# Mutations at the interface of a minibinder and an R3H domain protein

The target is an R3H domain protein from Candidatus Woesebacteria, and the sequence used may cover only one domain of it. Its binding site is mostly helical, with contributions from loops, and contains both nonpolar and charged side chains.

Target sequence: MTEEKVTVKLENFLEEYFKLIELEVTFNVVEEVEVVKVNLKTDGDVAGLLIGAKGKNIYSFQRLLNIIFNREEGQKNIVVNVDDWREKEEDRLEELARKTADHVKETGQPQNLYNLSASQRRIIHTFLAEFEGIKTESQGEGDERFLVVSAS

Starting binder, a 65-residue minibinder: DDDEIEEFLDYLLSQIEEQIEEIEKRIEELEENGVDQERIDDLKDDLEMLKFLYKNLQRIRERRR

Predicted starting complex, target first:
């Protein structure tokens, strides 16, 4: 009952939000065991706007939904996707992370990953957190923040 | 209608402002106590994402006024 109420609230919110930003977006909200998935479907031009440079728009929107609807303990995390972009982007970032970790293991030298959004750094950090002998740390300020991958 | 959209936009901006202020205070507290740099980094990343969203929504509000 409560879980179904969250999906209805999300659907109403999404309808109003896309009216506000004047984009034609088809969506569905699916509550799964561990997360609530918000799936956005649209054409290529609108998809690019929803995703934004380095995924800034889609990750910011996901954060907004969690701020509004995931305030109470026990509420499921909300995950947003546009078509299959999240899977493709995560695959790309995980491959970069794996390659970087392999290089660090081979050389013993730390590697810095630049030009990543906050969301991209979080994805790599989380992915590498399960790797033995590797640690990651964000350094720098604002847009110049970078991720340091090093031997632990 | 336009009034409902303006109320919704004001609601969104208000929610984001509150969260930004809460995060800024939390970062300040952690920095003063010299504790948990990893937590501070996470909060700064969240702050960056919220400020980006706030700026975009403000531009929409300015266009509608």
């Amino acid at each position: 009952m409560t879980e179904e109420k969250v999906t209805v609230k999300l659907e109403n919110f999404l309808e109003e939000y896309f009216k506000l930003i004047e984009l034609e977006v088809t969506f569905n909200v699916v509550e799964e065991v561990e997360v609530v998935k918000v799936n956005l479907k649209t054409d290529g031009d609108v998809a690019g706007l929803l995703i934004g440079a380095k995924g800034k728009n889609i990750y910011s929107f996901q954060r907004l939904l969690n701020i509004i609807f995931n305030r109470e303990e026990g509420q499921k995390n909300i995950v947003v996707n546009v078509d299959d972009w999240r899977e493709k982007e995560e695959d790309r970032l995980e491959e970069l992370a794996r390659k970087t970790a392999d290089h660090v293991k081979e050389t013993g030298q730390p590697q810095n990953l630049y030009n990543l959004s906050a969301s991209q750094r979080r994805i790599i950090h989380t992915f590498l957190a399960e790797f033995e002998g590797i640690k990651t740390e964000s350094q720098g300020e604002g847009d110049e923040r970078f991720l340091v991958v090093s031997a632990s | 209608d336009d009034d409902e959209i303006e109320e919704f936009l004001d609601y969104l901006l208000s929610q984001i402002e509150e969260q930004i202020e809460e995060i800024e205070k939390r970062i300040e507290e952690l920095e003063e106590n010299g504790v948990d740099q990893e937590r501070i980094d996470d909060l700064k990343d969240d702050l960056e994402m919220l400020k980006f969203l706030y700026k975009n929504l403000q531009r929409i509000r300015e266009r509608r006024r």

The binder's first helix lies against target residues including Phe13, Tyr17, Leu20 and Arg71. Its second runs past the target's Lys56, Ser60 and Arg63 and also meets Arg121, Arg122 and Arg145. All structures and binding effects here are a prediction model's estimates, and none has been measured. Each mutant is made from the running best, initially the starting binder, and compared with it.

## The first helix near target Arg71 and Leu64

The first mutant has glutamate in place of binder Gln15, which hydrogen bonds to target Arg71. Predicted affinity is about the same, and the mutation is not kept. Glu15 forms a salt bridge with the same arginine, and binder Ile5 picks up target Lys19. The charge pair may be worth little more than the hydrogen bond it replaces.

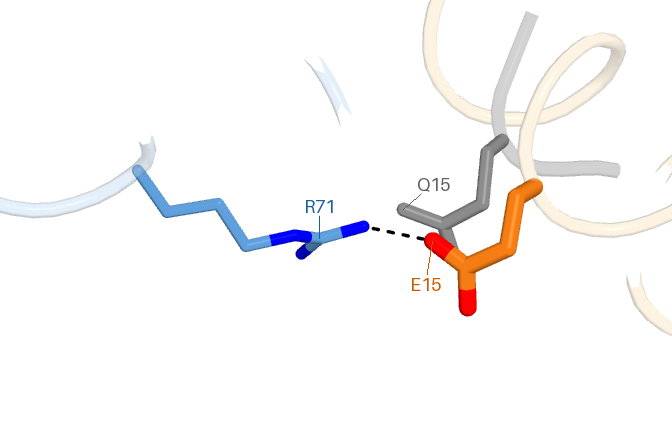
Glutamate in place of binder Gln15 beside target Arg71, with the old side chain gray, the new one orange and target residues blue. The close-ups each come from a single predicted structure, whose polar contacts are dashed; the text counts only contacts that most of the models share.

Tryptophan in place of binder Ile16 changes a side chain that rests on target Leu64. The predicted loss is large, and the mutant is discarded. The model cannot place it on the target with confidence, so no new contacts can be assigned. The indole ring is plausibly too bulky for the space isoleucine fills.

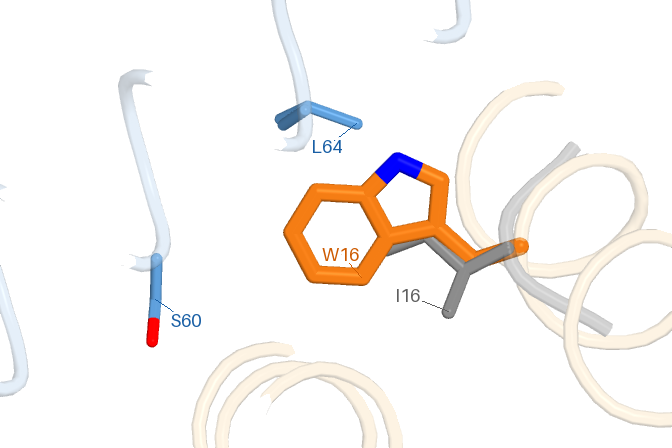
Tryptophan in place of binder Ile16, laid onto the earlier design's pose, with target Ser60 and Leu64.

## The second helix along target Ser60 and Arg63

One mutant combines lysine in place of binder Ile5, leucine in place of Met49 and asparagine in place of Leu53. Ile5 grazes target Leu20, Met49 lies on target Tyr59 with a backbone hydrogen bond to Ser60, and Leu53 covers target Ser60 and Leu64. Predicted affinity rises, and this mutant becomes the running best. Lys5 remains marginal, Leu49 fits against target Tyr59, Ser60 and Arg63, and Asn53 hydrogen bonds to the backbone of target Ser60. An amide may suit that polar spot better than leucine, but this comparison cannot divide the credit.

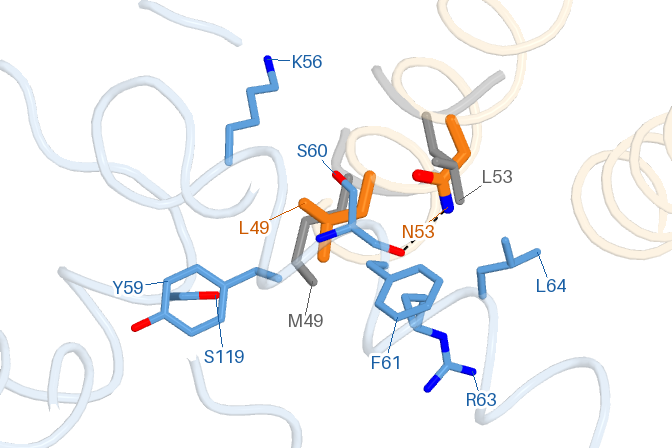
Leucine in place of binder Met49 and asparagine in place of Leu53, with target residues including Tyr59, Ser60, Arg63 and Leu64.

Binder Leu50 lies against target Arg63 and Ile67. With aspartate in place of Leu50, the modelled interaction gets stronger, and the mutation joins the running best. Asp50 forms a salt bridge with Arg63, probably a better partner for that positive charge than a hydrocarbon. The first helix also gains contacts, with binder Lys5 on target Leu20 and binder Leu12 and Gln15 on target Ile68.

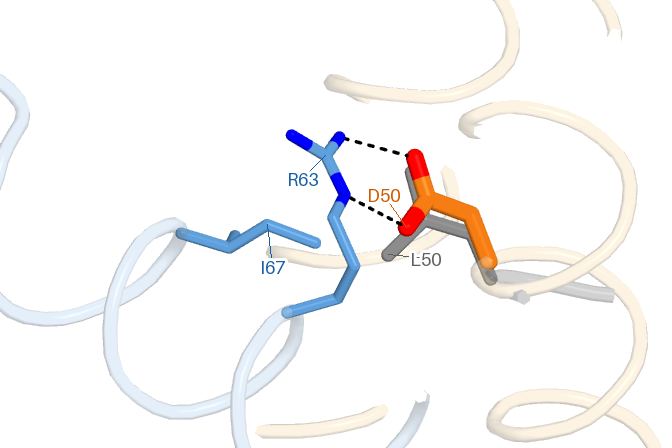
Aspartate in place of binder Leu50, with target Arg63 and Ile67.

## The first helix across target Phe13, Tyr17 and Leu20

The next mutant carries asparagine in place of binder Leu9, isoleucine in place of Leu12 and glutamine in place of Glu18. On the target, Leu9 touches Leu20, Leu12 touches Phe13, Tyr17 and Ile68, and Glu18 pairs with Arg71. The calculation shows no clear preference, and the running best stands. Asn9 still meets Leu20, Ile12 trades Ile68 for Leu64, and Gln18 only brushes Arg71. Most of the packing survives, and the lost salt bridge appears dispensable in this combination.

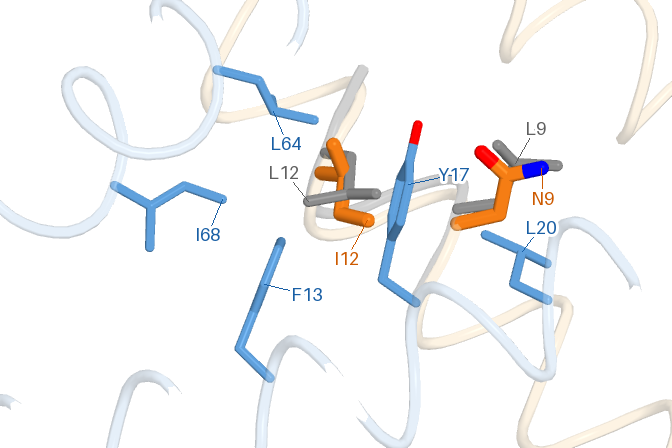
Isoleucine in place of binder Leu12 and asparagine in place of Leu9, with target Phe13, Tyr17, Leu20, Leu64 and Ile68.

## The second helix from target Lys56 to Arg63

Serine in place of binder Glu48, tryptophan in place of Asp50 and arginine in place of Phe52 are tested together. Glu48 pairs with target Lys56 but sits near the like charge of target Asp143. Asp50 pairs with target Arg63, and Phe52 lies across target Lys56, Asn57 and Ser60. Predicted affinity falls sharply, and none is retained. No reliable complex emerges. Removing two acids and adding a base probably suits this positive surface poorly, although the bulk of tryptophan could also be responsible.

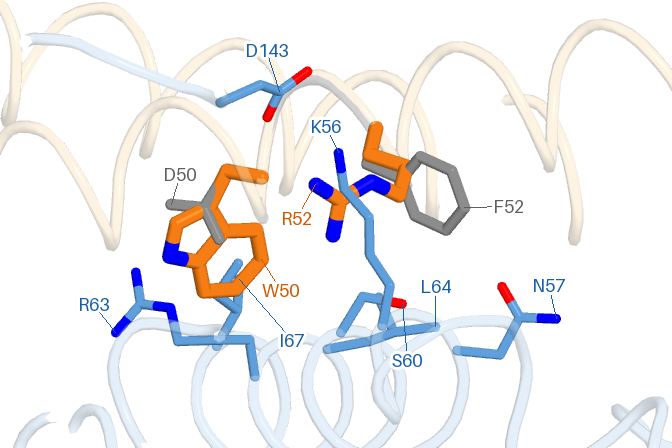
Arginine in place of binder Phe52 and tryptophan in place of Asp50, laid onto the earlier design's pose, with target residues including Lys56, Ser60 and Arg63.

## The far end of the second helix

Glutamine in place of binder Arg61 alters a residue with no consistent target contact. The modelled interaction is essentially unchanged, and Arg61 stays. Gln61 also makes no lasting contact, which probably explains why the charge matters so little here.

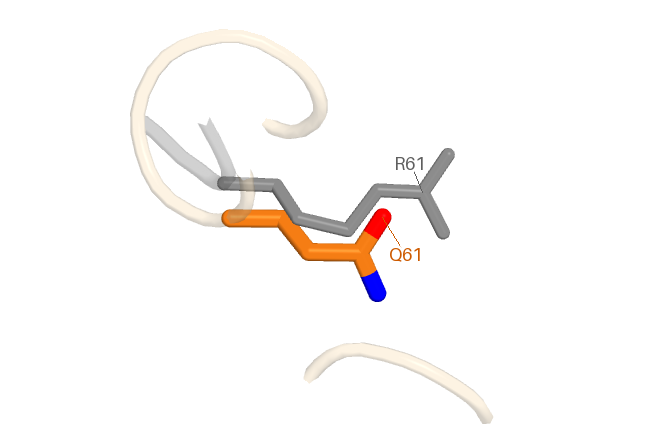
Glutamine in place of binder Arg61, with no target residue close enough to be drawn.

Asparagine in place of binder Phe52 removes the ring lying on target Lys56, Asn57 and Ser60. There is no appreciable predicted gain or loss, so Phe52 remains. Asn52 still touches Lys56 and hydrogen bonds to Asn57 and Ser60. Binder Leu49 and Asn56 gain hydrogen bonds too, while binder Asn53 loses one to Ser60 and Asp45 loses its salt bridge to target Arg145. These changes may roughly cancel.

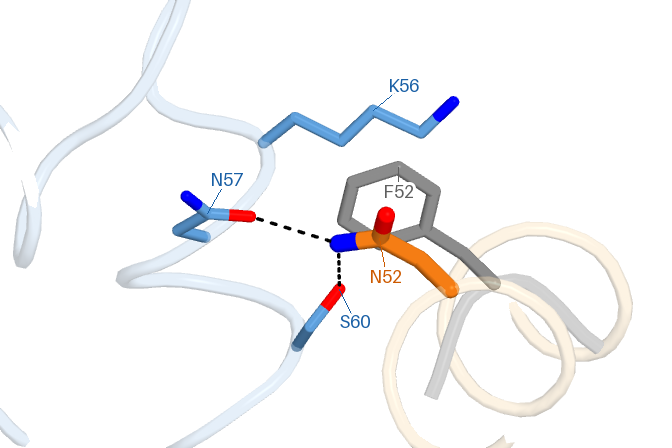
Asparagine in place of binder Phe52, with target Lys56, Asn57 and Ser60.

Binder Asn56 only just reaches target Asn57. With phenylalanine in place of Asn56, predicted affinity holds level, and the mutation is set aside. The ring rests on target Ile21, but binder Asn53 gives up a hydrogen bond to target Ser60, which may offset the added nonpolar contact.

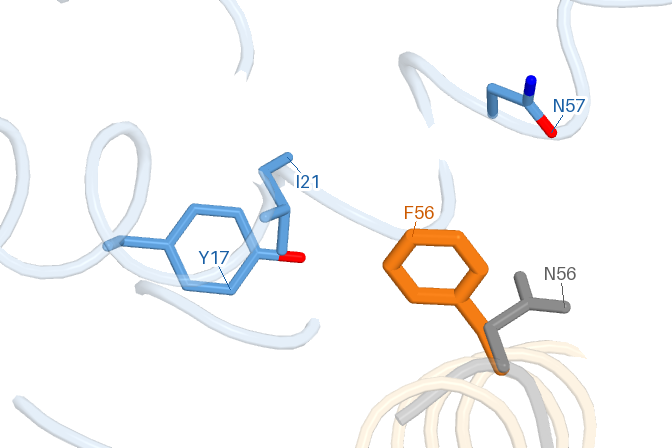
Phenylalanine in place of binder Asn56, with target Tyr17, Ile21 and Asn57.

## The first helix and the target's Arg71 and Arg145 loops

Another mutant has asparagine in place of binder Phe8, methionine in place of Tyr11 and leucine in place of Asp41. On the target, Phe8 covers Phe13, Glu16, Tyr17 and Leu20, Tyr11 touches Ile68, and Asp41 pairs with Arg145. The combination is strongly disfavored by the calculation and is dropped. Neither Asn8 nor Met11 holds on to the target, and Leu41 touches Arg145 without a salt bridge. Binder Leu12 also loses target Tyr17, and binder Gln15 loses Ile68 and a backbone hydrogen bond to Arg71. The first helix appears to loosen, but no single mutation can be blamed.

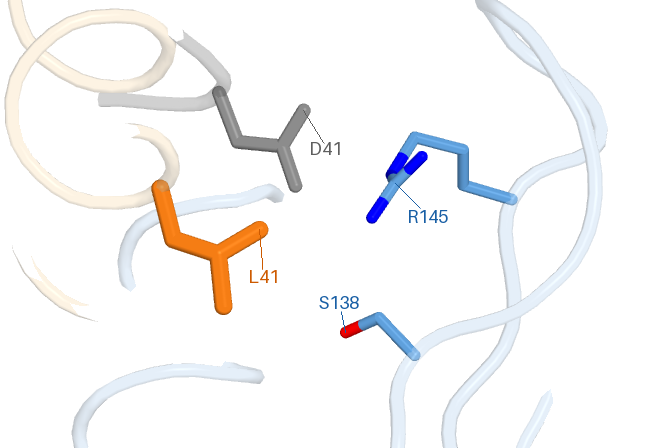
Leucine in place of binder Asp41, with target Ser138 and Arg145.

Arginine in place of binder Glu7 reverses a charge that has no regular partner on the target. Predicted affinity scarcely moves, and the running best is unchanged. Arg7 finds no partner either, suggesting that this position lies outside the interface.

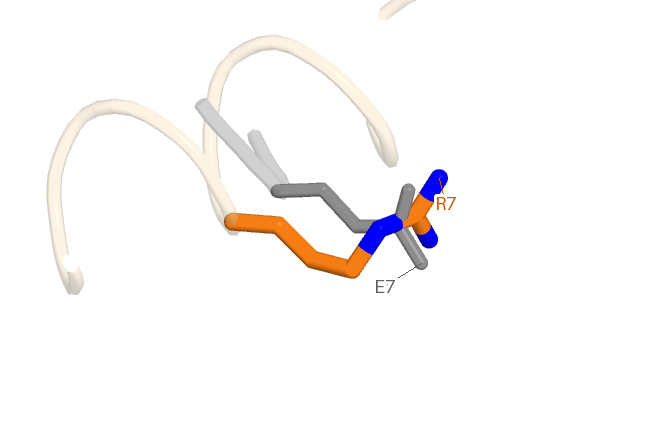
Arginine in place of binder Glu7, with no target residue near enough to show.

Glutamate in place of binder Gln15 is tested again, now that Gln15 touches target Ile68 and has both a backbone hydrogen bond and a further hydrogen bond to target Arg71. The modelled interaction is about as strong as before, and glutamine stays. Glu15 preserves the packing and the backbone bond and forms a salt bridge with Arg71. The arginine seems to accept an amide or an acid equally.

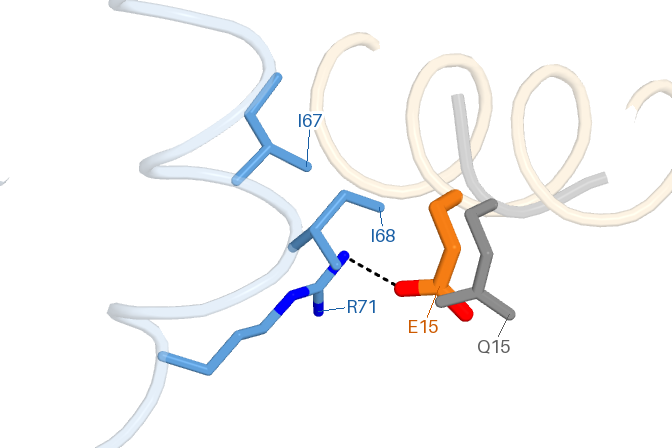
Glutamate in place of binder Gln15, with target Ile67, Ile68 and Arg71.

## The middle of the second helix

Glutamate in place of binder Asp46, asparagine in place of Asp50 and valine in place of Asn53 make up the next mutant. Both aspartates pair with target Arg63, and Asn53 hydrogen bonds to target Ser60. The modelled interaction gets much weaker, and the mutant is rejected. Its position on the target is too uncertain to give contacts. Lengthening one acid, neutralizing the other and removing a hydrogen-bonding amide could each disturb this polar cluster.

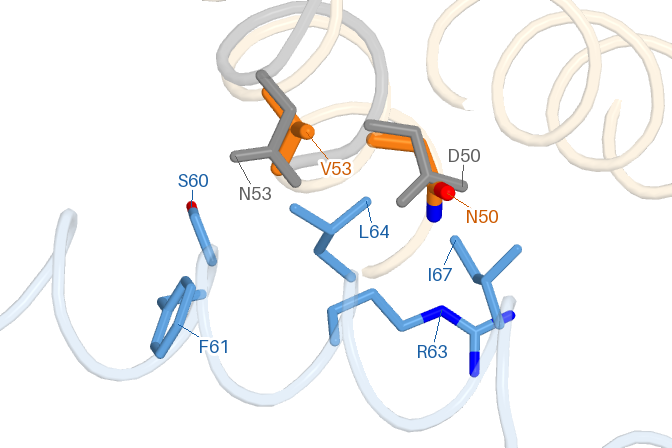
Valine in place of binder Asn53 and asparagine in place of Asp50, laid onto the earlier design's pose, with target residues including Ser60 and Arg63.

A further mutant has aspartate in place of binder Glu48, asparagine in place of Phe52 and serine in place of Arg59. Glu48 pairs with target Lys56 near Asp143, Phe52 spans target Lys56, Asn57 and Ser60, and Arg59 has no stable contact. Predicted affinity is similar, so nothing is carried forward. The shorter Asp48 keeps the salt bridge and avoids Asp143, Asn52 again hydrogen bonds to Asn57 and Ser60, and Ser59 stays clear of the target. Binder Gln15 and Asn53 each lose a hydrogen bond, perhaps balancing the new ones.

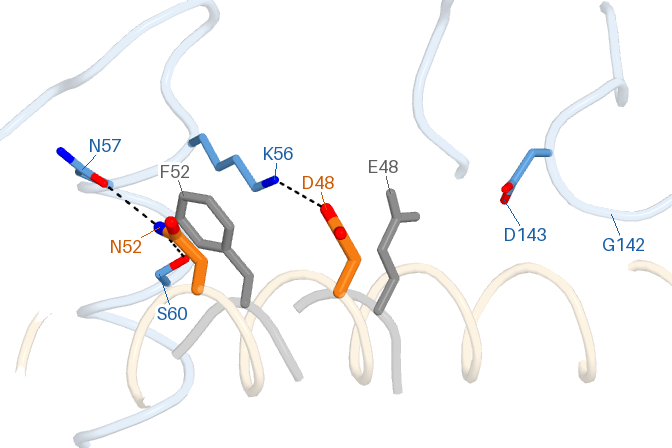
Asparagine in place of binder Phe52 and aspartate in place of Glu48, with target residues including Lys56, Asn57, Ser60 and Asp143.

Aspartate in place of binder Glu48 is then combined with threonine in place of Ile23 and leucine in place of Asp50. Glu48 pairs with target Lys56, while Ile23 skims target Arg63 and Asp50 forms a salt bridge with it. The result is a predicted loss, and the running best is retained. Asp48 keeps Lys56, Thr23 loses touch with the target, and Leu50 returns to target Ile67. Binder Leu12 and Gln15 also lose target Ile68. Position 50 is the likeliest cause, since this undoes a mutation that was favored alone, although the others may contribute.

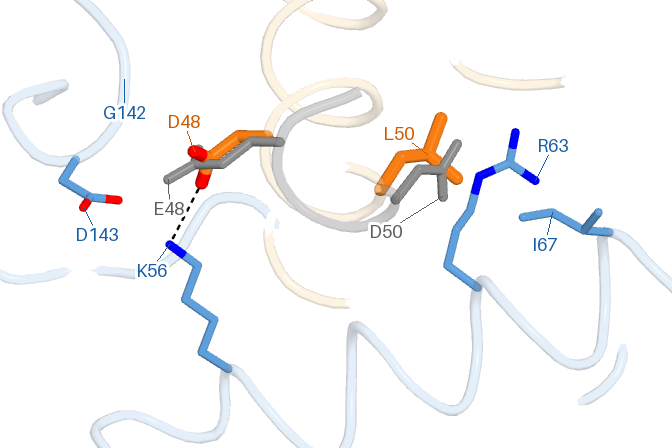
Aspartate in place of binder Glu48 and leucine in place of Asp50, with target residues including Lys56, Arg63, Ile67 and Asp143.

## The face of the first helix

Isoleucine in place of binder Phe8 changes the residue covering target Phe13, Glu16, Tyr17 and Leu20. The calculation rates the two about equally, and Phe8 is kept. Ile8 makes only glancing contact with Glu16 and Leu20, and binder Gln15 loses its backbone hydrogen bond to target Arg71. The contacts do not explain why this costs so little.

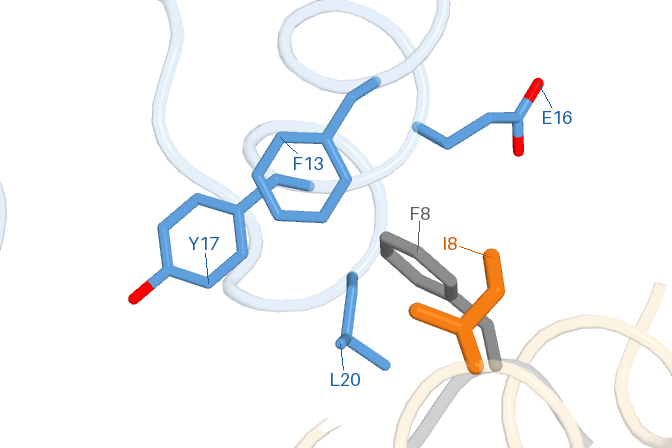
Isoleucine in place of binder Phe8, with target Phe13, Glu16, Tyr17 and Leu20.

Tyrosine in place of binder Phe8 adds a hydroxyl to the ring on that same patch. Predicted affinity falls, and the mutation is not adopted. Tyr8 retains only target Phe13. Binder Lys5, Leu12 and Gln15 lose target Leu20, Tyr17 and Ile68 respectively, although binder Ile60 gains Leu20. Because isoleucine is tolerated with little contact, the likelier problem is a polar group that fits poorly and shifts the helix.

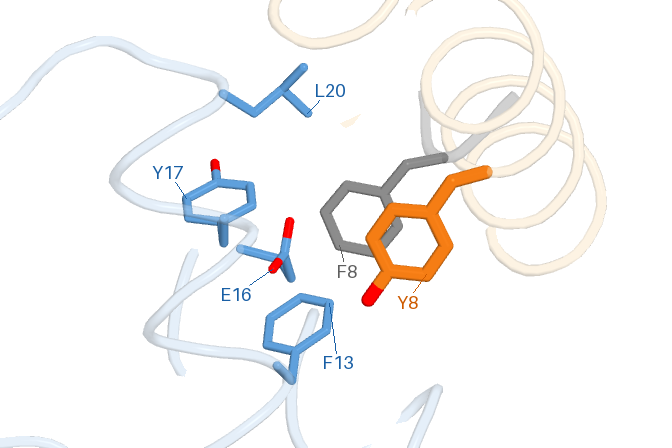
Tyrosine in place of binder Phe8, with target Phe13, Glu16, Tyr17 and Leu20.

Binder Gln19 rests on target Ile67. Methionine in place of Gln19 leaves the modelled interaction much as it was and is not kept. Met19 reaches both Ile67 and target Arg71, but binder Leu12 loses target Ile68 and binder Gln15 loses its backbone hydrogen bond to Arg71. The extra reach seems to be offset by these losses.

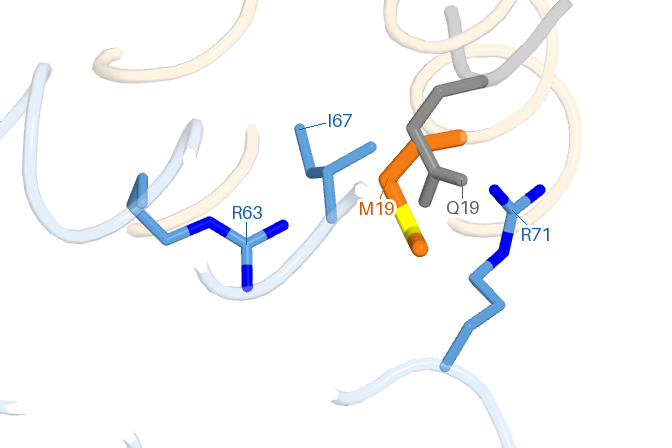
Methionine in place of binder Gln19, with target Arg63, Ile67 and Arg71.

## The second helix at target Tyr59

Methionine in place of binder Leu49 restores the starting residue where leucine meets target Tyr59, Ser60 and Arg63. Predicted affinity shows no real change, and leucine stays. Met49 touches the same residues, although binder Asp45, Glu48 and Asn53 each lose a polar link. Either nonpolar side chain appears to serve, suggesting that the earlier triple mutant owes its predicted gain more to Asn53 or Lys5.

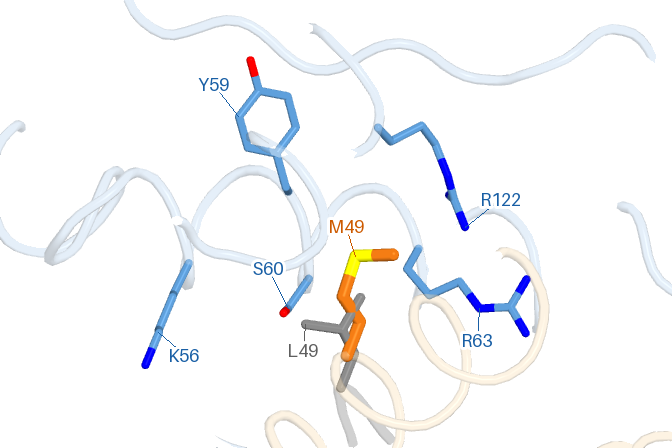
Methionine in place of binder Leu49, with target Lys56, Tyr59, Ser60, Arg63 and Arg122.

## The whole interface

The best design overall has lysine in place of Ile5, leucine in place of Met49, aspartate in place of Leu50 and asparagine in place of Leu53. Its predicted affinity is far above that of the starting binder, and its interface is modelled with confidence.

Final binder: DDDEKEEFLDYLLSQIEEQIEEIEKRIEELEENGVDQERIDDLKDDLELDKFNYKNLQRIRERRR

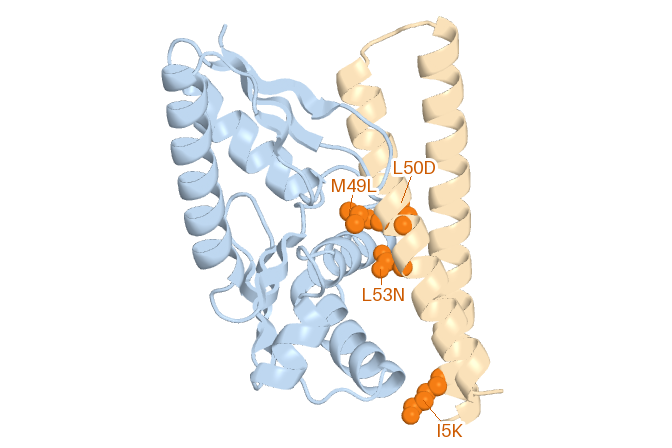
The whole final complex, with the target pale blue, the binder pale orange and the side chains that differ from the start as orange spheres.

The predictions favor a binder that pairs a largely nonpolar first helix with an acidic second helix. On the first, positions 8, 12 and 16 cover the target's Phe13, Tyr17, Leu20, Leu64 and Ile68. Phenylalanine or isoleucine suits position 8, leucine serves at 12 and isoleucine at 16, and either glutamine or glutamate at 15 can meet target Arg71.

On the second helix, the clearest preference is for aspartate at position 50, joining binder Asp46 at target Arg63. Binder Asp41, Asp42, Asp45 and Glu48 pair with the target's other nearby basic residues, though none is tested alone. Asparagine at 53 hydrogen bonds to target Ser60 and may be important, but it too is never isolated. Position 49 accepts leucine or methionine, positions 52 and 56 accept phenylalanine or asparagine, and the mutations tried at 7 and 61 make little difference.

The calculations argue against tryptophan at 16, tyrosine at 8, and combinations that strip the first helix of its aromatic contacts or remove the acid facing target Arg63.